# Designing a minibinder against an ester cyclase

A phenylalanine on one of the target's strands lies where a helix and a strand of the starting binder come together. Around it spreads a largely hydrophobic surface of strands, helices and loops. The target is an ester cyclase from Actinomycetes, possibly a single domain of it, and the binder is a 76-residue miniprotein.

Target sequence: MEDDRRGRRSGRALPRAGADWCGGAQALKHIWAMLLRAFPDIHVTVEDVIAEGDKVVCRNTVTGTHQGEYMGLPPTGKSITYSEIFIVRFADGRFAEIWGVVDVASQMRQLGMLPA

Starting binder sequence: MRTVPFTVGDYILEILPPDPDKEVVRVAVPDYETAIAYAAAFFYVNGAEGQRRYRLEIYYDPERDSWIVELRRLPR

Nothing here rests on measurement: all structures and outcomes are computed.

That phenylalanine is the target's Phe90. The binder's helix 1 lies across it and the nearby Val56, Val88 and Phe95. On one side, binder strand 1 forms backbone hydrogen bonds with the target's Gly93 and Phe95. On the other, binder strand 4 pairs with the target's Val44 and Val46. Each trial makes one edit to the binder and is compared with the best design so far.

## The strand 4 pairing

What does Leu56→Ala do in the binder's strand 4? It is predicted to improve binding. Like leucine, alanine touches the target's Val46 and keeps the backbone hydrogen bond to it, which needs no long side chain. Elsewhere, binder Glu33 gains contact with target Ala25, and binder Ala37 with target Trp21. The smaller residue may let the binder settle more closely. This edit is carried forward.

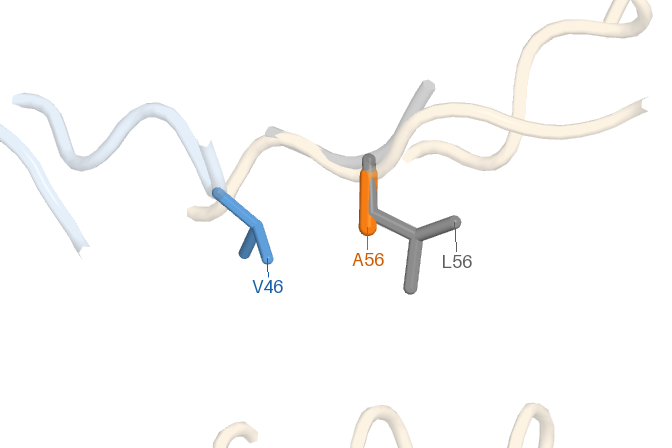
Leu56→Ala beside target Val46, with the old side chain in gray, the new one in orange and the target's residues in blue. Only one of the repeated predictions is pictured each time, with dashes for its possible hydrogen bonds; a bond that most other predictions lack is treated as absent in the text.

How does Tyr59→Leu fare along the same strand? The predicted effect is negative. Both residues rest against the target's His43, so the contacts alone do not explain the loss. A flat ring may suit histidine better, and tyrosine also tends to favor strands more than leucine does. Tyr59 stays.

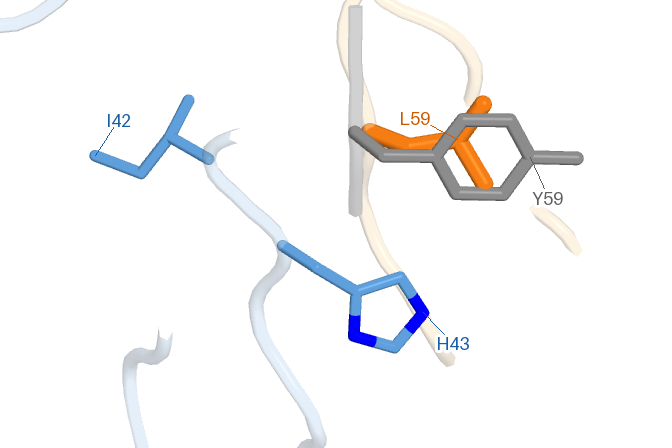
Tyr59→Leu with target Ile42 and His43.

## Helix 1 and its surroundings

What follows from Ala41→Thr in helix 1? The edit is expected to reduce affinity sharply. Alanine sits against the target's Phe90 and Phe95, whereas threonine touches only Phe90. The binder moves, its Phe6 leaves target Phe90 and Gly93, and its Thr7 loses the backbone bond to Gly93. A branched, polar side chain probably fits this space poorly and pries strand 1 away. Alanine is retained.

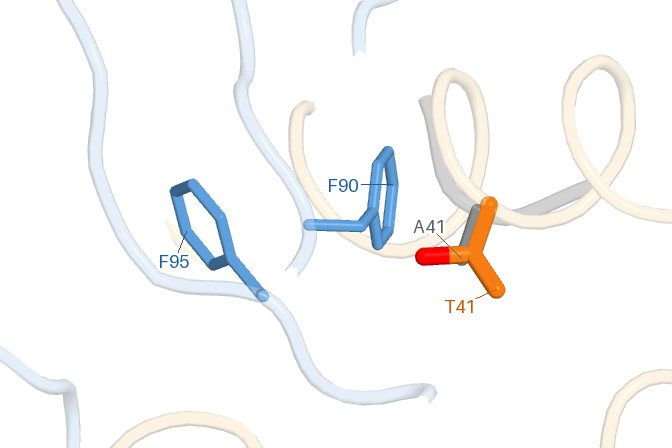
Ala41→Thr with target Phe90 and Phe95.

What about Glu33→Ser, near the start of that helix? Predicted binding is essentially unchanged. Glutamate lies against the target's Ala25, Leu28 and Lys29 and forms a salt bridge with the lysine. Serine touches target Trp21 and Leu28 instead, while binder Phe6 and Leu13 lose target Phe95, and binder Ala37 loses Trp21. The salt bridge appears dispensable, but with nothing gained, Glu33 remains.

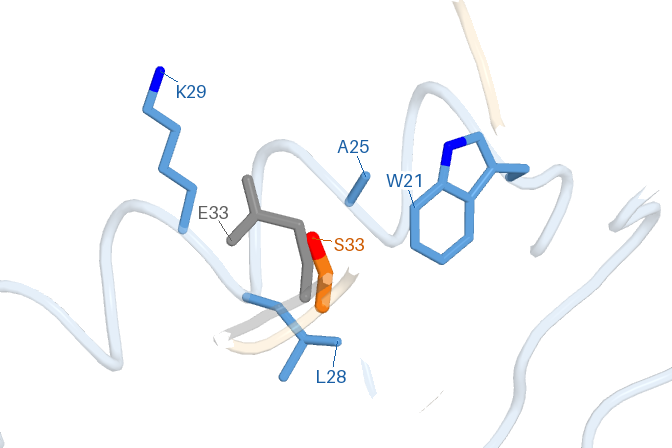
Glu33→Ser among target Trp21, Ala25, Leu28 and Lys29.

Does Ile12→Val, in strand 2, make a difference? It is computed to be neutral. Neither side chain makes lasting contact with the target. Valine keeps the branched, hydrophobic shape that suits a strand, so the binder probably changes little. The edit is not kept.

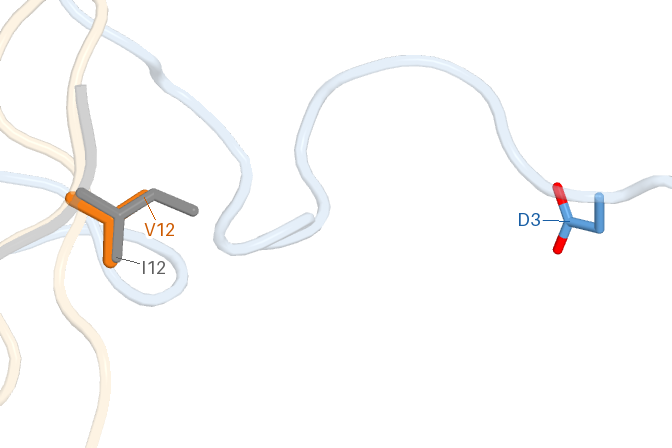
Ile12→Val with target Asp3.

Back on helix 1, what comes of Tyr44→Ser? It is predicted to impair binding. Tyrosine covers the target's Asp54, Val56 and Phe90, but serine only grazes Val56. The binder repositions, gaining some contacts, such as its Tyr32 with target Phe86, and losing others, such as its Leu13 with target Phe95. A small polar residue likely leaves too much of the hydrophobic patch uncovered, and Tyr44 stays.

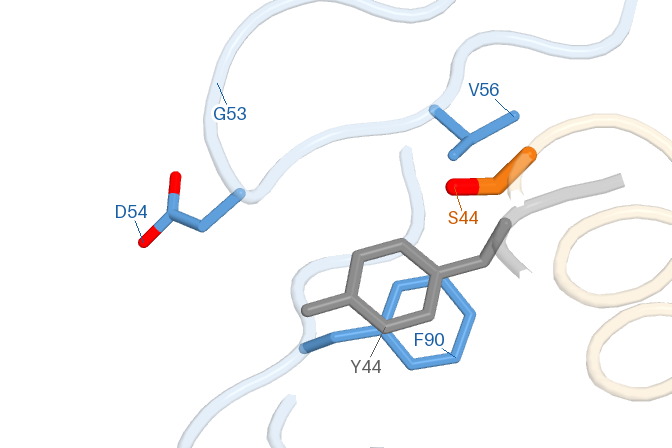
Tyr44→Ser with target Gly53, Asp54, Val56 and Phe90.

How does Tyr44→Phe compare? No appreciable change in affinity is expected. Phenylalanine meets the same target residues, Asp54, Val56 and Phe90. Since it lacks only the hydroxyl of tyrosine, that group seems to contribute little. The best design so far keeps tyrosine.

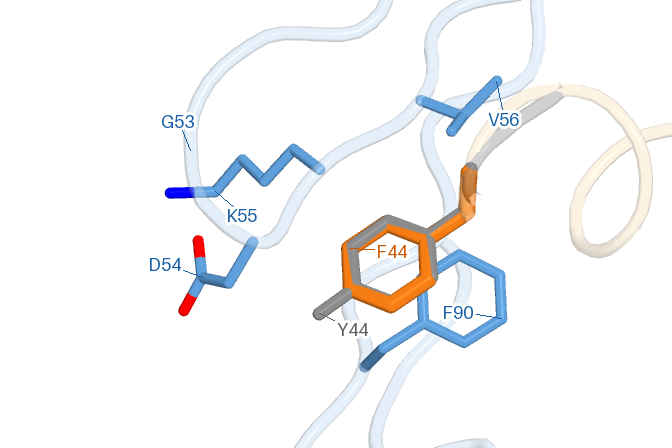
Tyr44→Phe with target Asp54, Val56, Phe90 and neighboring residues.

What happens with Ala40→Asp, a turn earlier in the helix? The edit is computed to be strongly unfavorable. Alanine nestles against the target's Val56 and Val88, and aspartate reaches Cys58 and Phe90 as well. Yet these extra neighbors are largely nonpolar and offer no opposite charge, so burying a carboxylate among them is probably costly. The binder shifts, and its Leu13, Glu33 and Tyr44 lose target Phe95, Leu28 and Asp54, respectively. Ala40 is retained.

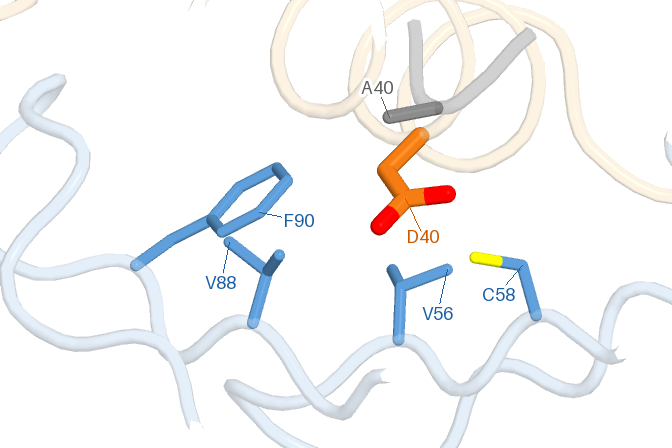
Ala40→Asp among target Val56, Cys58, Val88 and Phe90.

In helix 2, what is the effect of Gln51→Leu? Binding is predicted to be greatly impaired. Glutamine lies along the target's Val49 and Ala51 and hydrogen-bonds to the backbone of that alanine. Leucine keeps only Val49. The binder changes position, and its Phe6 and Leu13 both come away from target Phe95. Leucine's shorter, forked side chain may fit this surface poorly. The edit is dropped.

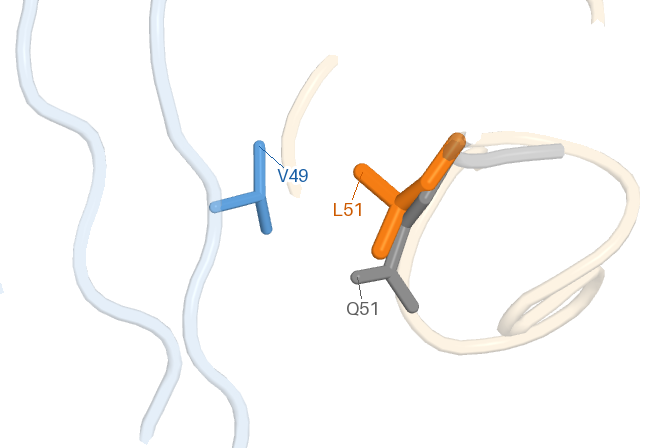
Gln51→Leu beside target Val49, with the earlier binder superimposed on the new pose.

What does Tyr44→Asp bring to helix 1? Its predicted effect is negative. Aspartate holds on to the target's Val56 but gives up Asp54 and Phe90. As the binder moves, its Ile36 finds target Ile98, but its Phe6 loses Gly93 and its Leu13 loses Phe95. Like serine, aspartate is probably too short and polar for this patch, and the target's Asp54 may repel it too. Tyrosine stays in place.

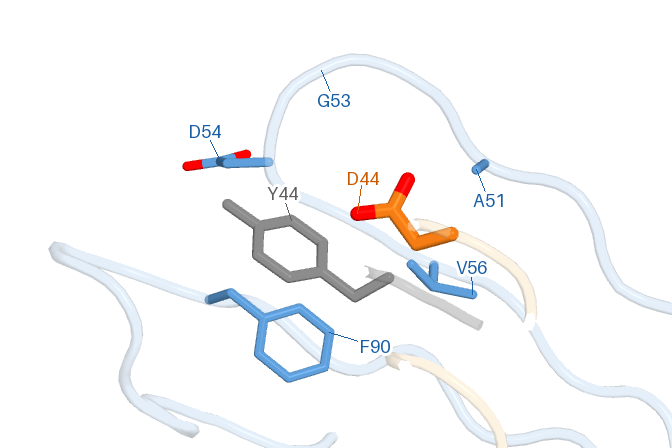
Tyr44→Asp with target Asp54, Val56, Phe90 and nearby residues.

## The rim of the interface

What is the outcome of Asp10→Trp, in the loop after strand 1? A large drop in affinity is expected. Aspartate has no persistent target partner, and tryptophan only brushes the target's Ala19. The binder is displaced, and its Phe6 loses target Phe90, Gly93 and Phe95, although helix 1 picks up contacts with target Glu84, Phe86 and Ile98. Aspartate often suits tight turns, so the bulky ring may disturb the loop that positions strand 1. Asp10 is kept.

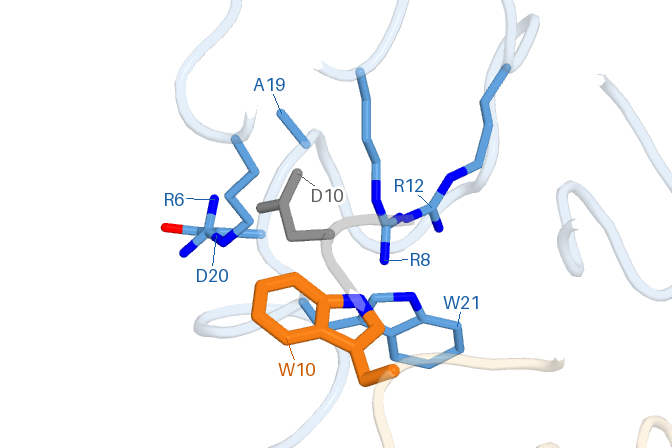
Asp10→Trp with target Ala19, Asp20, Trp21 and nearby arginines, the earlier binder overlaid on the new pose.

How does Gln51→Met turn out in helix 2? The predicted effect is negligible. Methionine touches the target's Val49 and Ala51, as glutamine does, but forms no hydrogen bond, so that bond does not seem essential. Taken with the leucine trial, this suggests that a long, flexible side chain matters more than polarity here. Glutamine remains.

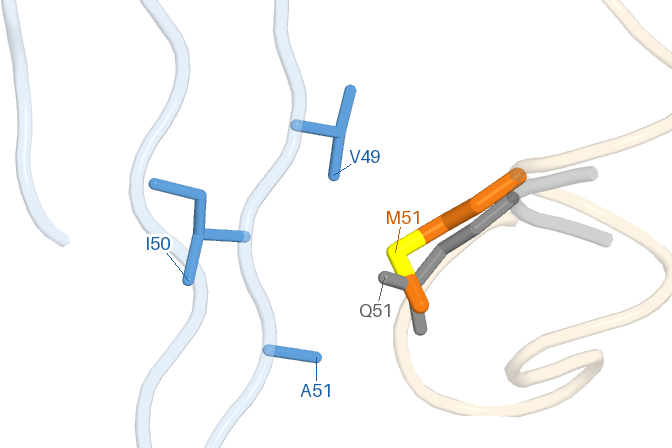
Gln51→Met with target Val49, Ile50 and Ala51.

What does Ile12→Tyr do in strand 2? It is computed to be unfavorable. Neither residue engages the target steadily, yet the binder shifts. Its Phe6 and Leu13 lose target Phe95 and its Glu33 loses Ala25, while its Ala40 gains Phe90. The effect seems indirect: a large ring may alter the binder's own packing in a way that valine does not. Ile12 stays.

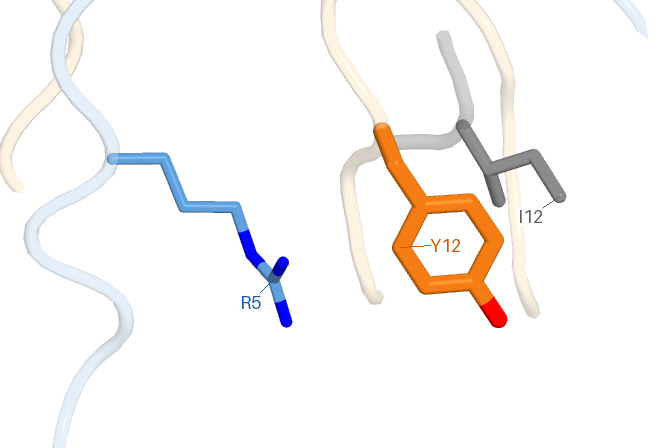
Ile12→Tyr with target Arg5, the earlier binder superimposed on the new pose.

And Leu13→Ile, one residue along? This edit is expected to reduce affinity. Leucine reaches the target's Phe95, whereas isoleucine has no steady target contact. Binder Phe6 also loses Phe95, and binder Glu33 loses contact with target Ala25 and Lys29. The two side chains are isomers, so shape is the likely cause: isoleucine branches closer to the backbone and may fall short of the ring. Leucine is retained.

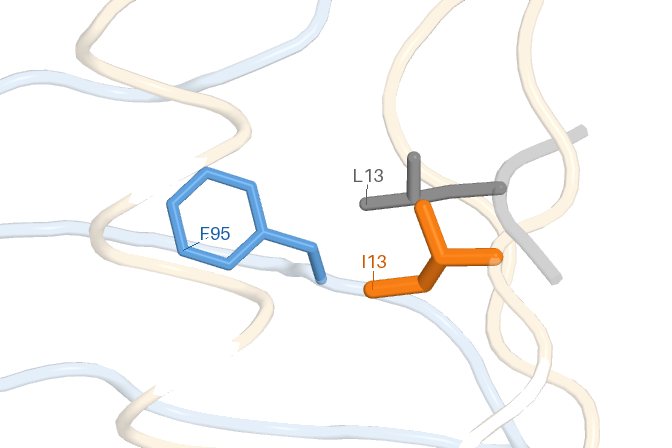
Leu13→Ile with target Phe95.

In strand 1, what results from Phe6→His? The model predicts that it impairs binding. Phenylalanine lies against the target's Phe90, Gly93 and Phe95, but histidine keeps only Gly93. The binder moves, its Leu13 leaves Phe95, and its Asp31 loses a salt bridge with target Lys29. A smaller, more polar ring is probably a poor partner for the target's phenylalanines. Phe6 stays.

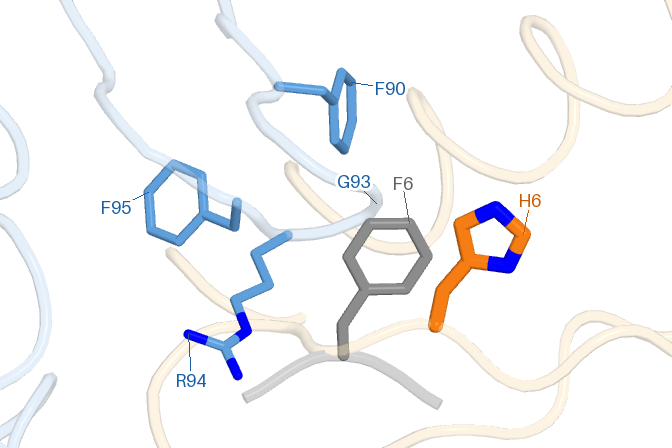
Phe6→His with target Phe90, Gly93, Arg94 and Phe95.

Next door, how does Thr7→His fare? Computed binding stays about level. Histidine preserves the backbone hydrogen bonds to the target's Gly93 and Phe95 and adds contact with Arg94, while binder Glu33 and Ala37 lose target Ala25 and Trp21, respectively. This position appears to work mainly through its backbone, which would explain the tolerance. The edit is not adopted.

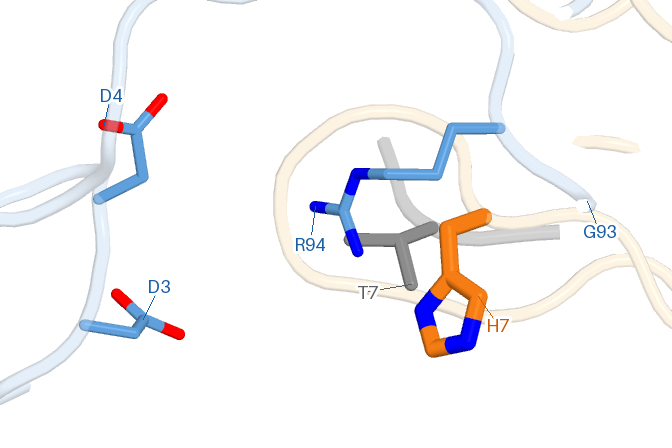
Thr7→His with target Asp3, Asp4, Gly93 and Arg94.

## The central helix and the paired strand

What does Glu33→Phe do in helix 1? It is computed to be unfavorable. The ring touches the target's Trp21, Ala25 and Ile98, giving up Leu28 and the salt bridge to Lys29, and binder Ala37 loses Trp21. Serine also lacks the salt bridge and is tolerated, so the ring's bulk or its loss of Leu28 is the likelier cause. Glu33 is kept.

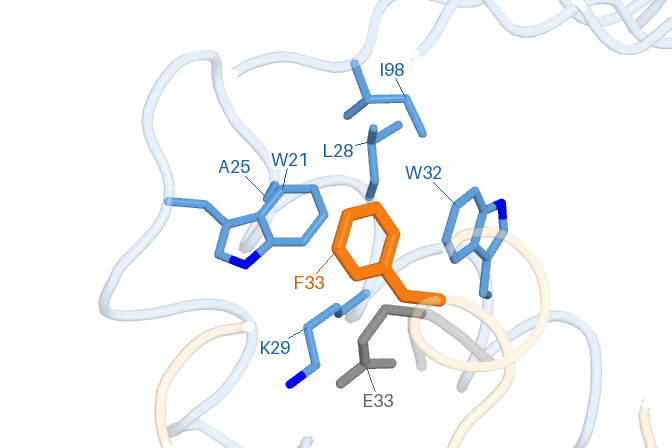
Glu33→Phe among target Trp21, Ala25, Leu28, Lys29, Trp32 and Ile98.

Further along the helix, what comes of Tyr44→Leu? The edit is expected to enhance affinity. Leucine keeps the target's Val56 and Phe90 and lets go of Asp54. The binder resettles: its Tyr11 gains target Pro15, its Glu33 gains Trp21, and its Tyr32 trades target Val44 for Phe86. Across the trials here, hydrophobic side chains that reach Phe90 do best, and the more compact leucine may allow a closer fit than either ring. Leu44 joins Ala56 in the best design so far.

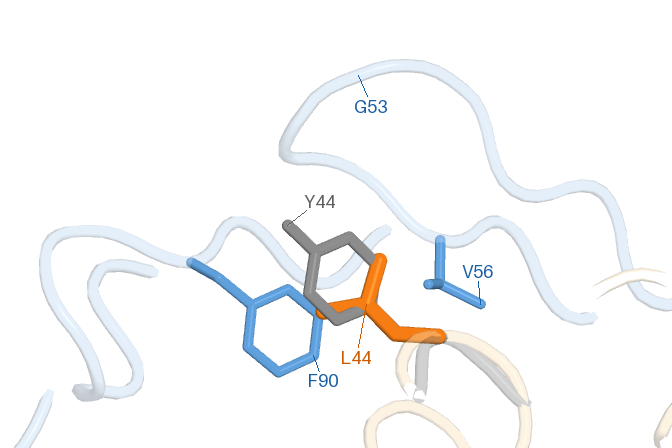
Tyr44→Leu with target Gly53, Val56 and Phe90, the earlier binder overlaid on the new pose.

With Leu44 present, what is the effect of Ala56→Leu in strand 4? It is predicted to impair binding. Both the contact and the backbone bond with the target's Val46 persist, but the binder shifts. It regains some contacts, including its Tyr32 with target Val44, while its Phe6 and Leu13 lose Phe95 and its Val8 loses Trp21. Alanine is thus favored with either tyrosine or leucine at binder position 44, perhaps because the larger residue affects how the whole binder sits. Ala56 stays.

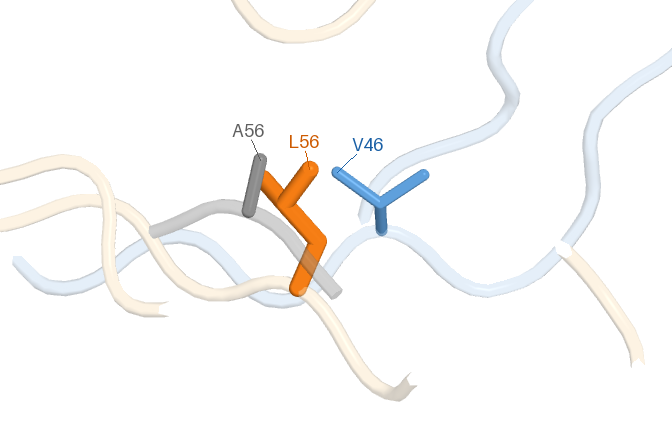
Ala56→Leu beside target Val46.

## What this target wants from a binder

The best design overall carries Leu56→Ala and Tyr44→Leu. It is predicted to bind better than the starting design, and its interface is modelled with confidence.

Final binder sequence: MRTVPFTVGDYILEILPPDPDKEVVRVAVPDYETAIAYAAAFFLVNGAEGQRRYRAEIYYDPERDSWIVELRRLPR

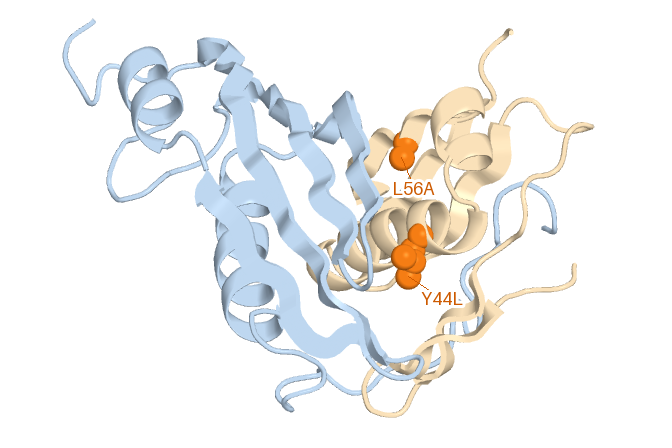
The whole final complex, with the target in pale blue, the binder in pale orange and the side chains that differ from the start as orange spheres.

The predictions favor close hydrophobic cover of the target's Val56, Val88, Phe90 and Phe95. On the binder, that means small alanines at positions 40 and 41, a compact leucine at 44, and Phe6 and Leu13 reaching Phe95. Contact with Phe95 is lost in many unfavorable trials, though also in the neutral Glu33→Ser, so it is not a sufficient guide by itself.

Backbone pairing holds the flanks, with binder Thr7 bonded to target Gly93, and binder Ala56 and Ile58 bonded to target Val46 and Val44. Along strand 4, the predictions prefer alanine at 56 and tyrosine at 59, both over leucine. Binder position 51 suits a long, flexible glutamine or methionine beside target Val49, and position 33 accepts glutamate or serine. Binder Tyr32 and Trp67 also meet the target's Trp32, but no trial tests them.

The predictions argue against a buried charge at binder position 40, a branched polar residue at 41, short polar residues at 44, histidine at 6, isoleucine at 13 and leucine at 51. They also disfavor added aromatic bulk at 10, 12 and 33, even where the original residue makes no steady contact with the target.